The target is a RusA family crossover junction endodeoxyribonuclease from Roseomonas.

Target sequence: MDGSADITLVLPEPPSANRLFREISIAGKPRRVRTSEYNRWREAATAAVAQQSAADRIEGTYRLRLTVPKQRQRDLSNNIKATEDLLQLAGVVKNDLACELITVRRDLSREPGHLLVELWAS

Starting nanobody sequence: QVQLVESGGGLVQAGGSLRLSCAASGFTFSINVMYWYRQAPGKEREWVAAIIWSTGGTEYADSVKGRFTISRDNAKNTVYLQMNSLKPEDTAVYYCYVPQGGNYWGQGTQVTVSA

Modelled complex:
């Protein structure tokens, strides 16, 4: 991924992957639901997208780079799912099946709390 | 086929209120999120408010927090923007926007706030 990204976003860091969903029982059947923490993050991140990118989107295939800050105890891949789903929810991309490449890197110079999200039309 | 139609704009004195509506029709799938944006003369279009359809969760630009309220009517595929304590700097064309399935914008409705 060379040159400037077509879309650059700074999003709040999502909850860790194990805190996105919880199981509840409805009429004796288990159901997965989003946690309150995940819903609050989805709201904040959707607003961040709208504030940083008025209507920028990639219509076709794309490549994605996530730059994660220093984190105490979190694998690099932990943020991928929530971020991809958010980009689709907010309409930055059409769907995650169009993603051709995902690069994730850690930048220890960045303070915790936010991700740098970069996309290239491909 | 797909339409977003805004209404409810007009001329109002500072401190007044207006309620905007955005009716969505022609979509072949459930809408996930709807936004309000606005554009003042000579300025770039800016985000105002968002609502996530499935939860009703909302967020607002800092410039309108506490004064504007976004809401929805699920039965009608309609979103509202209640604008209170209006200021001259709120003068703009207001657009609703659905990013899902393509960048769908309404035609806009003019809001003019006089001193």
């Amino acid at each position: 991924m060379d040159g400037s990204a077509d879309i650059t976003l700074v999003l709040p860091e999502p909850p860790s992957a194990n805190r996105l969903f919880r199981e509840i029982s409805i009429a004796g059947k288990p159901r997965r639901v989003r946690t309150s923490e995940y819903n609050r993050w989805r709201e904040a991140a959707t607003a961040a997208v709208a504030q940083q990118s008025a209507a920028d989107r990639i219509e076709g295939t794309y490549r994605l780079r996530l730059t994660v800050p220093k984190q105490r105890q979190r694998d690099l891949s932990n943020n991928i799912k929530a971020t991809e789903d958010l980009l689709q929810l907010a309409g930055v991309v059409k769907n995650d099946l169009a993603c051709e490449l995902i690069t994730v890197r850690r930048d220890l110079s960045r303070e915790p709390g936010h991700l740098l999200v970069e996309l290239w039309a491909s | 086929q797909v339409q977003l139609v805004e209404s409810g704009g007009g001329l109002v004195q500072a401190g007044g209120s207006l309620r905007l509506s955005c009716a969505a029709s022609g979509f072949t799938f459930s809408i996930n999120v709807m936004y309000w944006y606005r554009q003042a003369p000579g300025k770039e279009r800016e985000w105002v408010a968002a609502i996530i359809w499935s939860t009703g969760g909302t967020e607002y630009a800092d410039s309108v927090k506490g004064r504007f309220t976004i809401s929805r009517d699920n039965a009608k595929n309609t979103v509202y923007l209640q604008m209170n304590s209006l200021k001259p700097e709120d003068t703009a064309v207001y657009y609703c926007y659905v990013p899902q399935g393509g960048n769908y914008w309404g035609q806009g409705t003019q809001v003019t706030v006089s001193a």

All structures and binding changes here were computed by a model, not measured.

## Variant 1: I52Q

The binder's Ile52 (numbered sequentially along the chain) sat in CDR2, against the target's helical residues Arg42, Glu43 and Leu89. With I52Q, the binder was expected to bind less tightly, so the start remained the best design so far. No reliable pose emerged, but a polar amide may suit this partly greasy patch poorly.

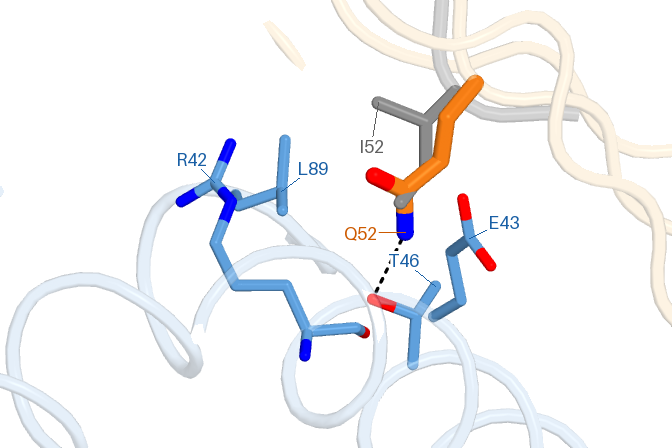
I52Q beside target Arg42, Glu43 and Leu89, with the old side chain gray, the new one orange and target residues blue. Dashes in these pictures mark polar contacts in a single prediction; the discussion ignores those that don't recur across predictions.

## Variant 2: I52N and G102Q

I52N changed the same isoleucine, while G102Q replaced a CDR3 glycine that grazed target Arg57. The pair probably left binding far weaker, and was dropped. The binder could not be placed confidently. Another amide at 52 may have hurt, though G102Q could share the blame.

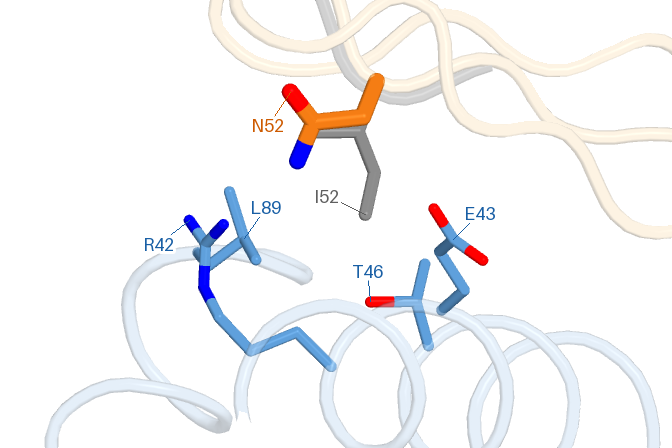
I52N, laid onto the earlier design's pose, near target Arg42, Glu43 and Leu89.

## Variant 3: F29D, I52L and N103Q

Alongside Ile52, these edits changed CDR1's Phe29, which had no lasting target contact, and CDR3's Asn103, which leaned on target Arg57. Predicted binding improved, and all three were carried forward.

Leu52 touched target Arg42, Glu43 and Thr46, and Gln103 added a hydrogen bond to target Ala55's backbone. Binder Ser54 and Thr55 gained hydrogen bonds to target Arg42 and Glu43, respectively. These bonds may have helped, but no single edit can be credited.

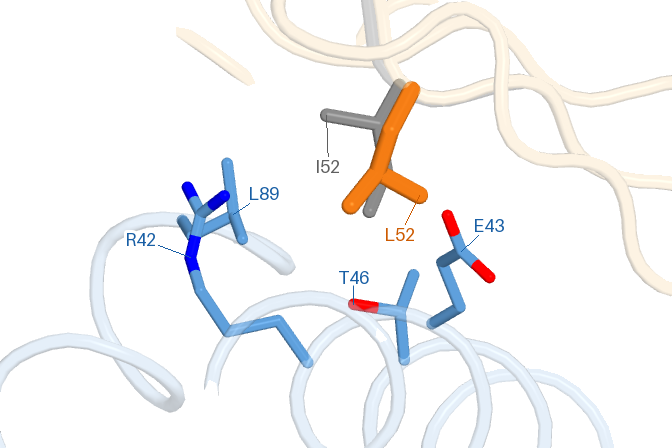
I52L among target Arg42, Glu43, Thr46 and Leu89.

## Variant 4: L52I and E59R

L52I restored isoleucine beside target Arg42, Glu43 and Thr46. E59R replaced a CDR2 glutamate lying against target Ala47 and the like-charged Glu43. With both, the binder was expected to bind more tightly, and it became the best design so far. Ile52 gave up Thr46, while Arg59 reached target Ala44 and formed a salt bridge with Glu43, a plausible but unisolated benefit.

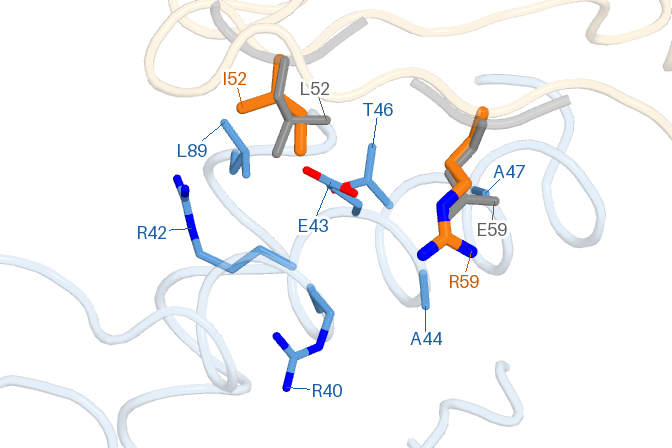
E59R and L52I near target Arg42, Glu43, Ala44 and Ala47.

## Variant 5: I52W

Binder Ile52 now rested on target Arg42 and Glu43. I52W probably left the binder holding far less tightly, so isoleucine stayed. Trp52 touched target Glu43 and Thr46, but binder Val33, Tyr35 and Tyr37 each lost packing. The bulky ring may have pushed the neighboring surfaces apart.

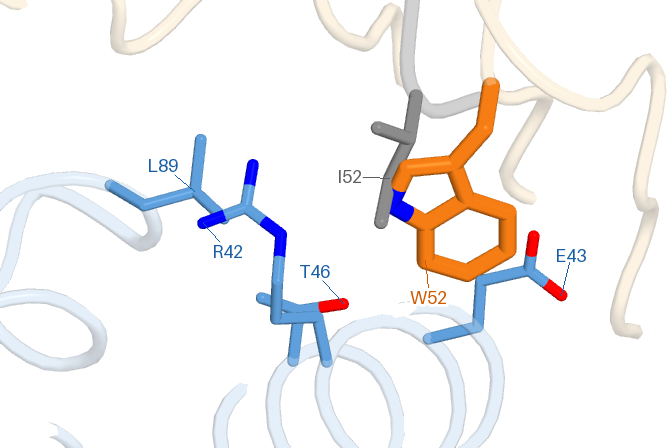
I52W beside target Arg42, Glu43 and Thr46.

## Variant 6: M34L and R59E

M34L changed a CDR1 residue without steady target contact, and R59E removed the arginine paired with target Glu43. Computed binding improved, and both edits were kept.

Leu34 made no steady contact either, and binder Glu59 again faced a like charge. Binder Tyr35 gained packing on target Ala90, while Gln103 lost its hydrogen bond. These contacts do not explain the gain, but the salt bridge appeared dispensable.

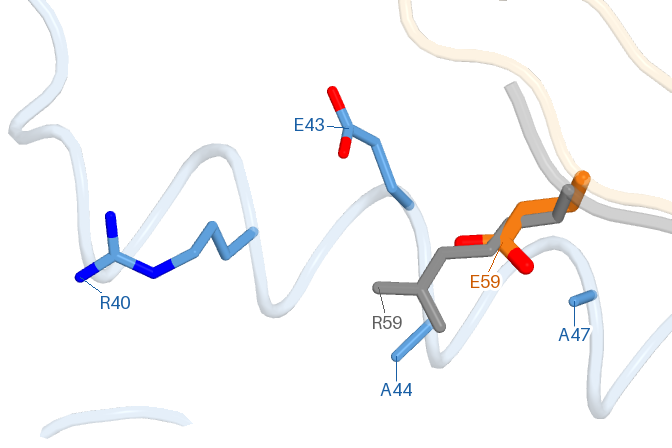
R59E near target Glu43, Ala44 and Ala47.

## Variant 7: Y35W and E59K

CDR1's Tyr35 touched target Thr46, Ala50 and Ala90 and hydrogen-bonded to Ala90's backbone; binder Glu59 lay against target Glu43 and Ala47. With Y35W and E59K, binding was expected to be far weaker, and neither was kept. Trp35 traded Thr46 for target Val49 and lacked the hydrogen bond, while Lys59 formed no salt bridge. Losing tyrosine's fit is one possible cause.

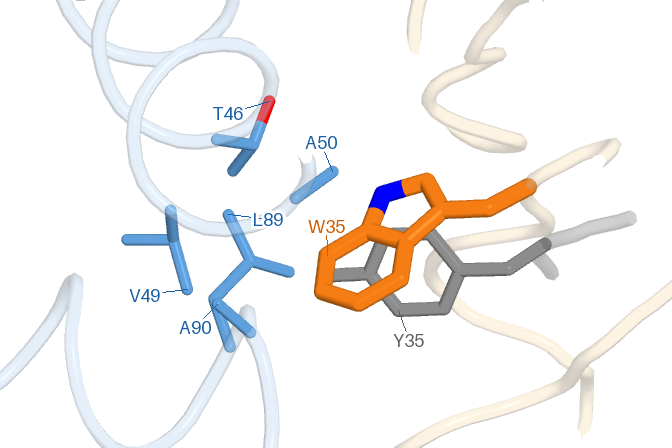
Y35W among target Thr46, Val49, Ala50 and Ala90.

## Variant 8: V33G

CDR1's Val33 nestled against target Leu89. V33G probably weakened binding greatly, and was discarded. There was no dependable pose to inspect, but glycine removes a hydrophobic side chain and loosens the backbone, and either could have mattered.

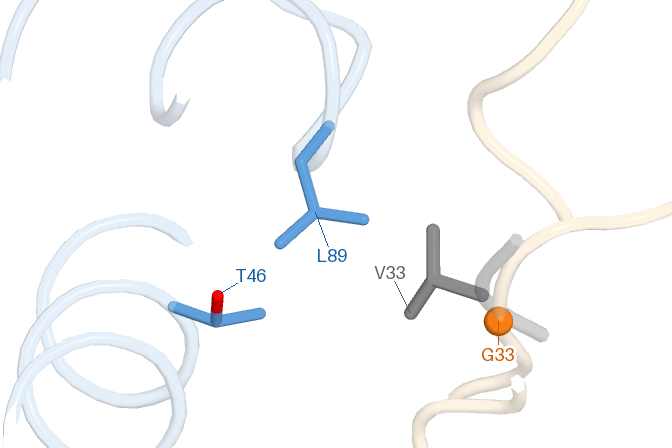
V33G near target Thr46 and Leu89.

## Variant 9: P99Y

CDR3's Pro99 touched target Gly91, and its backbone hydrogen-bonded to target Arg57. After P99Y, predicted binding fell sharply, so proline stayed. Tyr99 touched both residues without that bond, and binder Tyr35 lost packing on target Ala90. Proline's compact, rigid ring may shape CDR3 to fit these target loops.

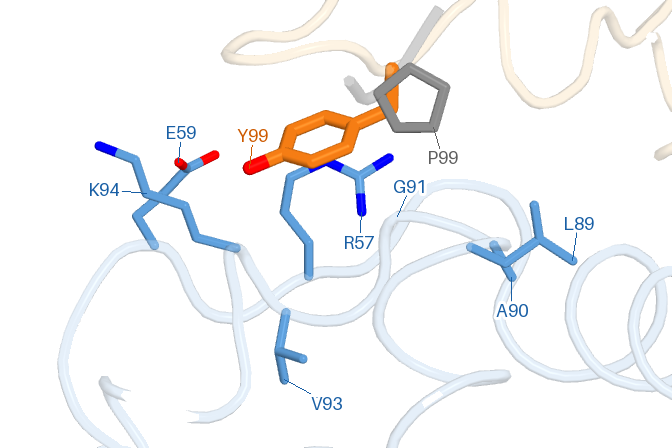
P99Y beside target Arg57, Ala90 and Gly91.

## Variant 10: P99Y and Q103D

The same proline edit came with Q103D, at a glutamine resting on target Arg57. With this pair, the binder was expected to bind far less tightly, and both were dropped. No trustworthy pose was found. Because P99Y had been damaging alone, this said little about aspartate.

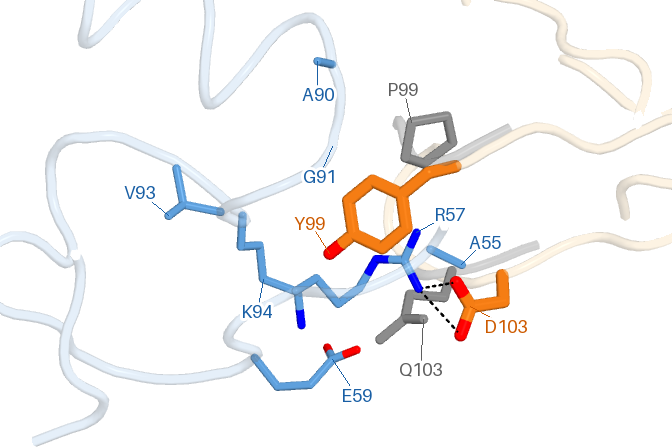
P99Y and Q103D near target Ala55, Arg57 and Gly91.

## Variant 11: Q103K

Q103K put a positive charge where glutamine met target Arg57. It probably tightened binding, giving a new best design so far.

Lys103 only brushed target Ala55, Arg57 and Glu59. Elsewhere, binder Tyr37 regained a hydrogen bond to target Ala50's backbone, binder Ile52 regained target Leu89, and binder Val33 shifted from Leu89 to Ala90. The gain may reflect this resettling or attraction to the target's Glu59.

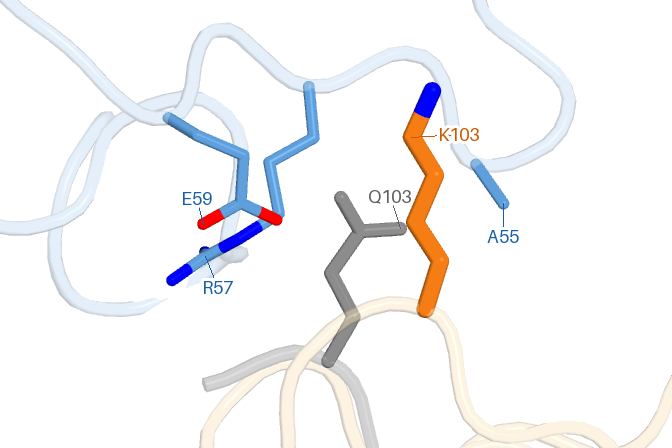
Q103K beside target Ala55, Arg57 and Glu59.

## Variant 12: P99F and K103D

These edits replaced the proline on target Gly91 and the lysine near target Glu59. Modelled binding worsened greatly, and neither was retained. The pose was uncertain, but an aromatic ring at 99 was again suspect, and Asp103 might have repelled the target's glutamate.

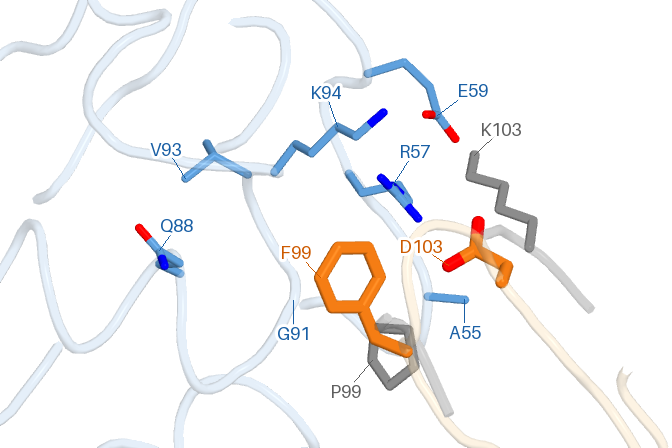
P99F and K103D near target Arg57, Glu59 and Gly91.

## Variant 13: Y35F and Y97L

Binder Tyr35 hydrogen-bonded to target Ala90's backbone, and CDR3's Tyr97 covered target Ala55. With Y35F and Y97L, much weaker binding was expected, so both tyrosines stayed. Phe35 still touched target Thr46 and Ala50 but, lacking a hydroxyl, lost the bond. Leu97 merely skimmed target Ala54. Either loss could account for the result.

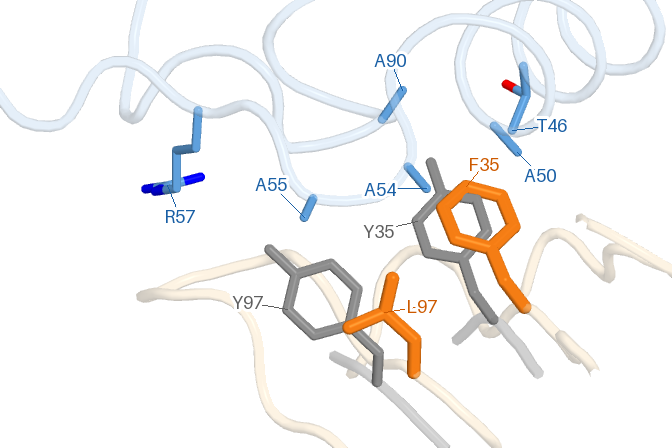
Y35F and Y97L near target Thr46, Ala50, Ala55 and Ala90.

## Variant 14: N32T and I52L

CDR1's Asn32 touched target Leu89, which binder Ile52 contacted along with Glu43. N32T and I52L probably left binding about as tight, and the best design so far stood. Thr32 added a hydrogen bond to Leu89's backbone, and Leu52 added target Arg42 and Thr46. Extra contacts thus did not guarantee a better prediction.

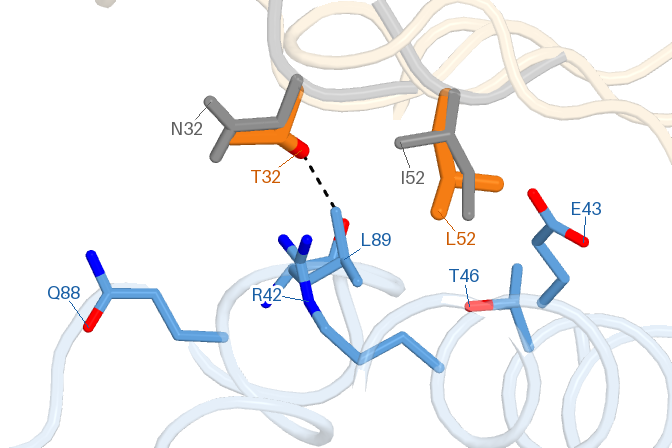
I52L and N32T beside target Arg42, Glu43, Thr46 and Leu89.

## Variant 15: Y35R, G57V and Q100P

Binder Tyr35 spanned target Thr46, Ala50 and Ala90, while CDR2's Gly57 grazed target Glu43 and CDR3's Gln100 grazed target Gln88 and Leu89. Editing all three made predicted binding far worse, and the variant was set aside. No clear pose emerged. Losing tyrosine may have mattered, as may the backbone restrictions of valine and proline.

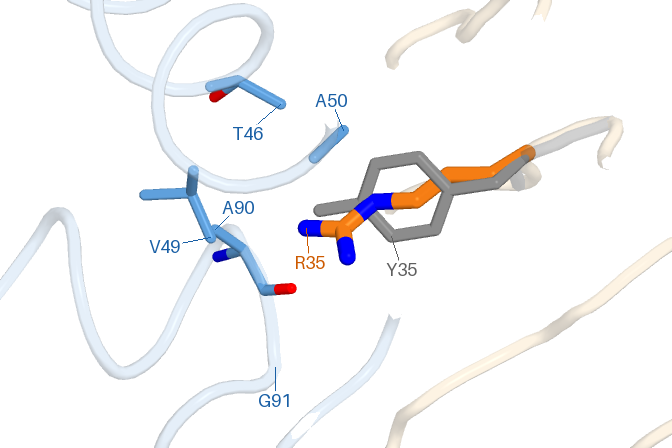
Y35R, laid onto the earlier design's pose, near target Thr46, Ala50 and Ala90.

## Variant 16: D29E and K103Q

Binder Asp29 had no steady contact, and Lys103 lightly touched target Ala55, Arg57 and Glu59. With D29E and K103Q, the binder was expected to bind less tightly, and neither was kept. Glu29 found no steady partner, and Gln103 settled back on Arg57. The contacts that binder Val33, Tyr37 and Ile52 had gained with lysine disappeared, pointing to position 103 as the likelier cause.

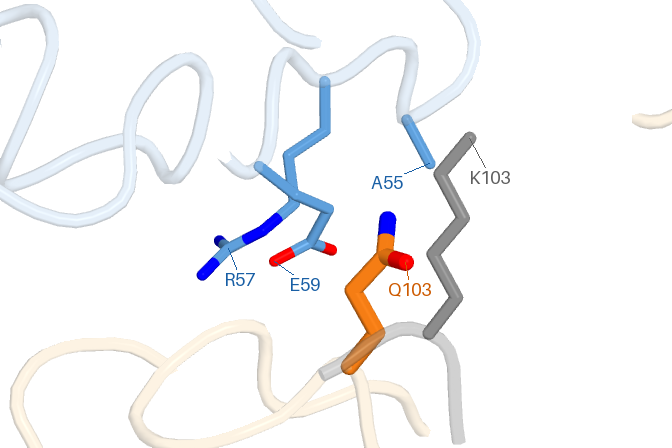
K103Q beside target Ala55, Arg57 and Glu59.

## The final design

Variant 11 was the best overall. It differed from the start by F29D, M34L and N103K, had a confidently modelled interface, and was predicted to bind far more tightly.

Final sequence: QVQLVESGGGLVQAGGSLRLSCAASGFTDSINVLYWYRQAPGKEREWVAAIIWSTGGTEYADSVKGRFTISRDNAKNTVYLQMNSLKPEDTAVYYCYVPQGGKYWGQGTQVTVSA

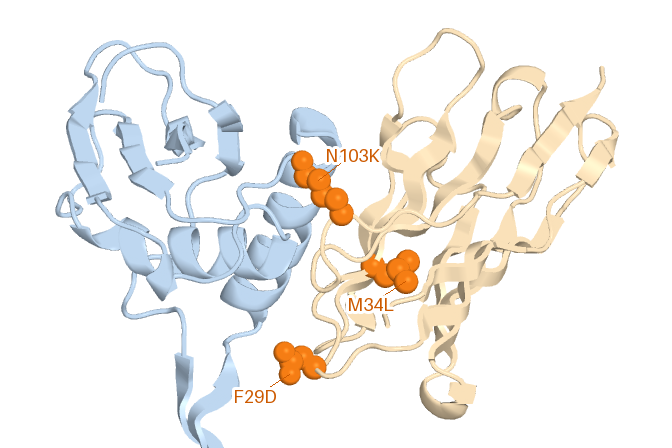
The final complex, with the target pale blue, the binder pale orange and side chains that differ from the start as orange spheres.

The predictions favor aromatic side chains over the target's alanine-rich surface, with hydroxyls to reach its backbone. Binder Tyr35 bonded to target Ala90 and Tyr37 to target Ala50 and Ala55. Binder Trp47 covered target Ala47, Ala50 and Gln51, while Tyr97 and Trp105 covered Ala55. Framework residues Tyr37, Trp47 and Trp105 were never edited, so their importance rests on contacts alone.

Around that core, the predictions favor a binder with valine at 33, a medium aliphatic residue such as isoleucine or leucine at 52, proline at 99 and lysine at 103, with no clear charge preference at 59. They argue against glycine at 33, amides or tryptophan at 52, aromatic rings at 99 and, on the evidence of combined edits only, replacing Tyr35 or Tyr97.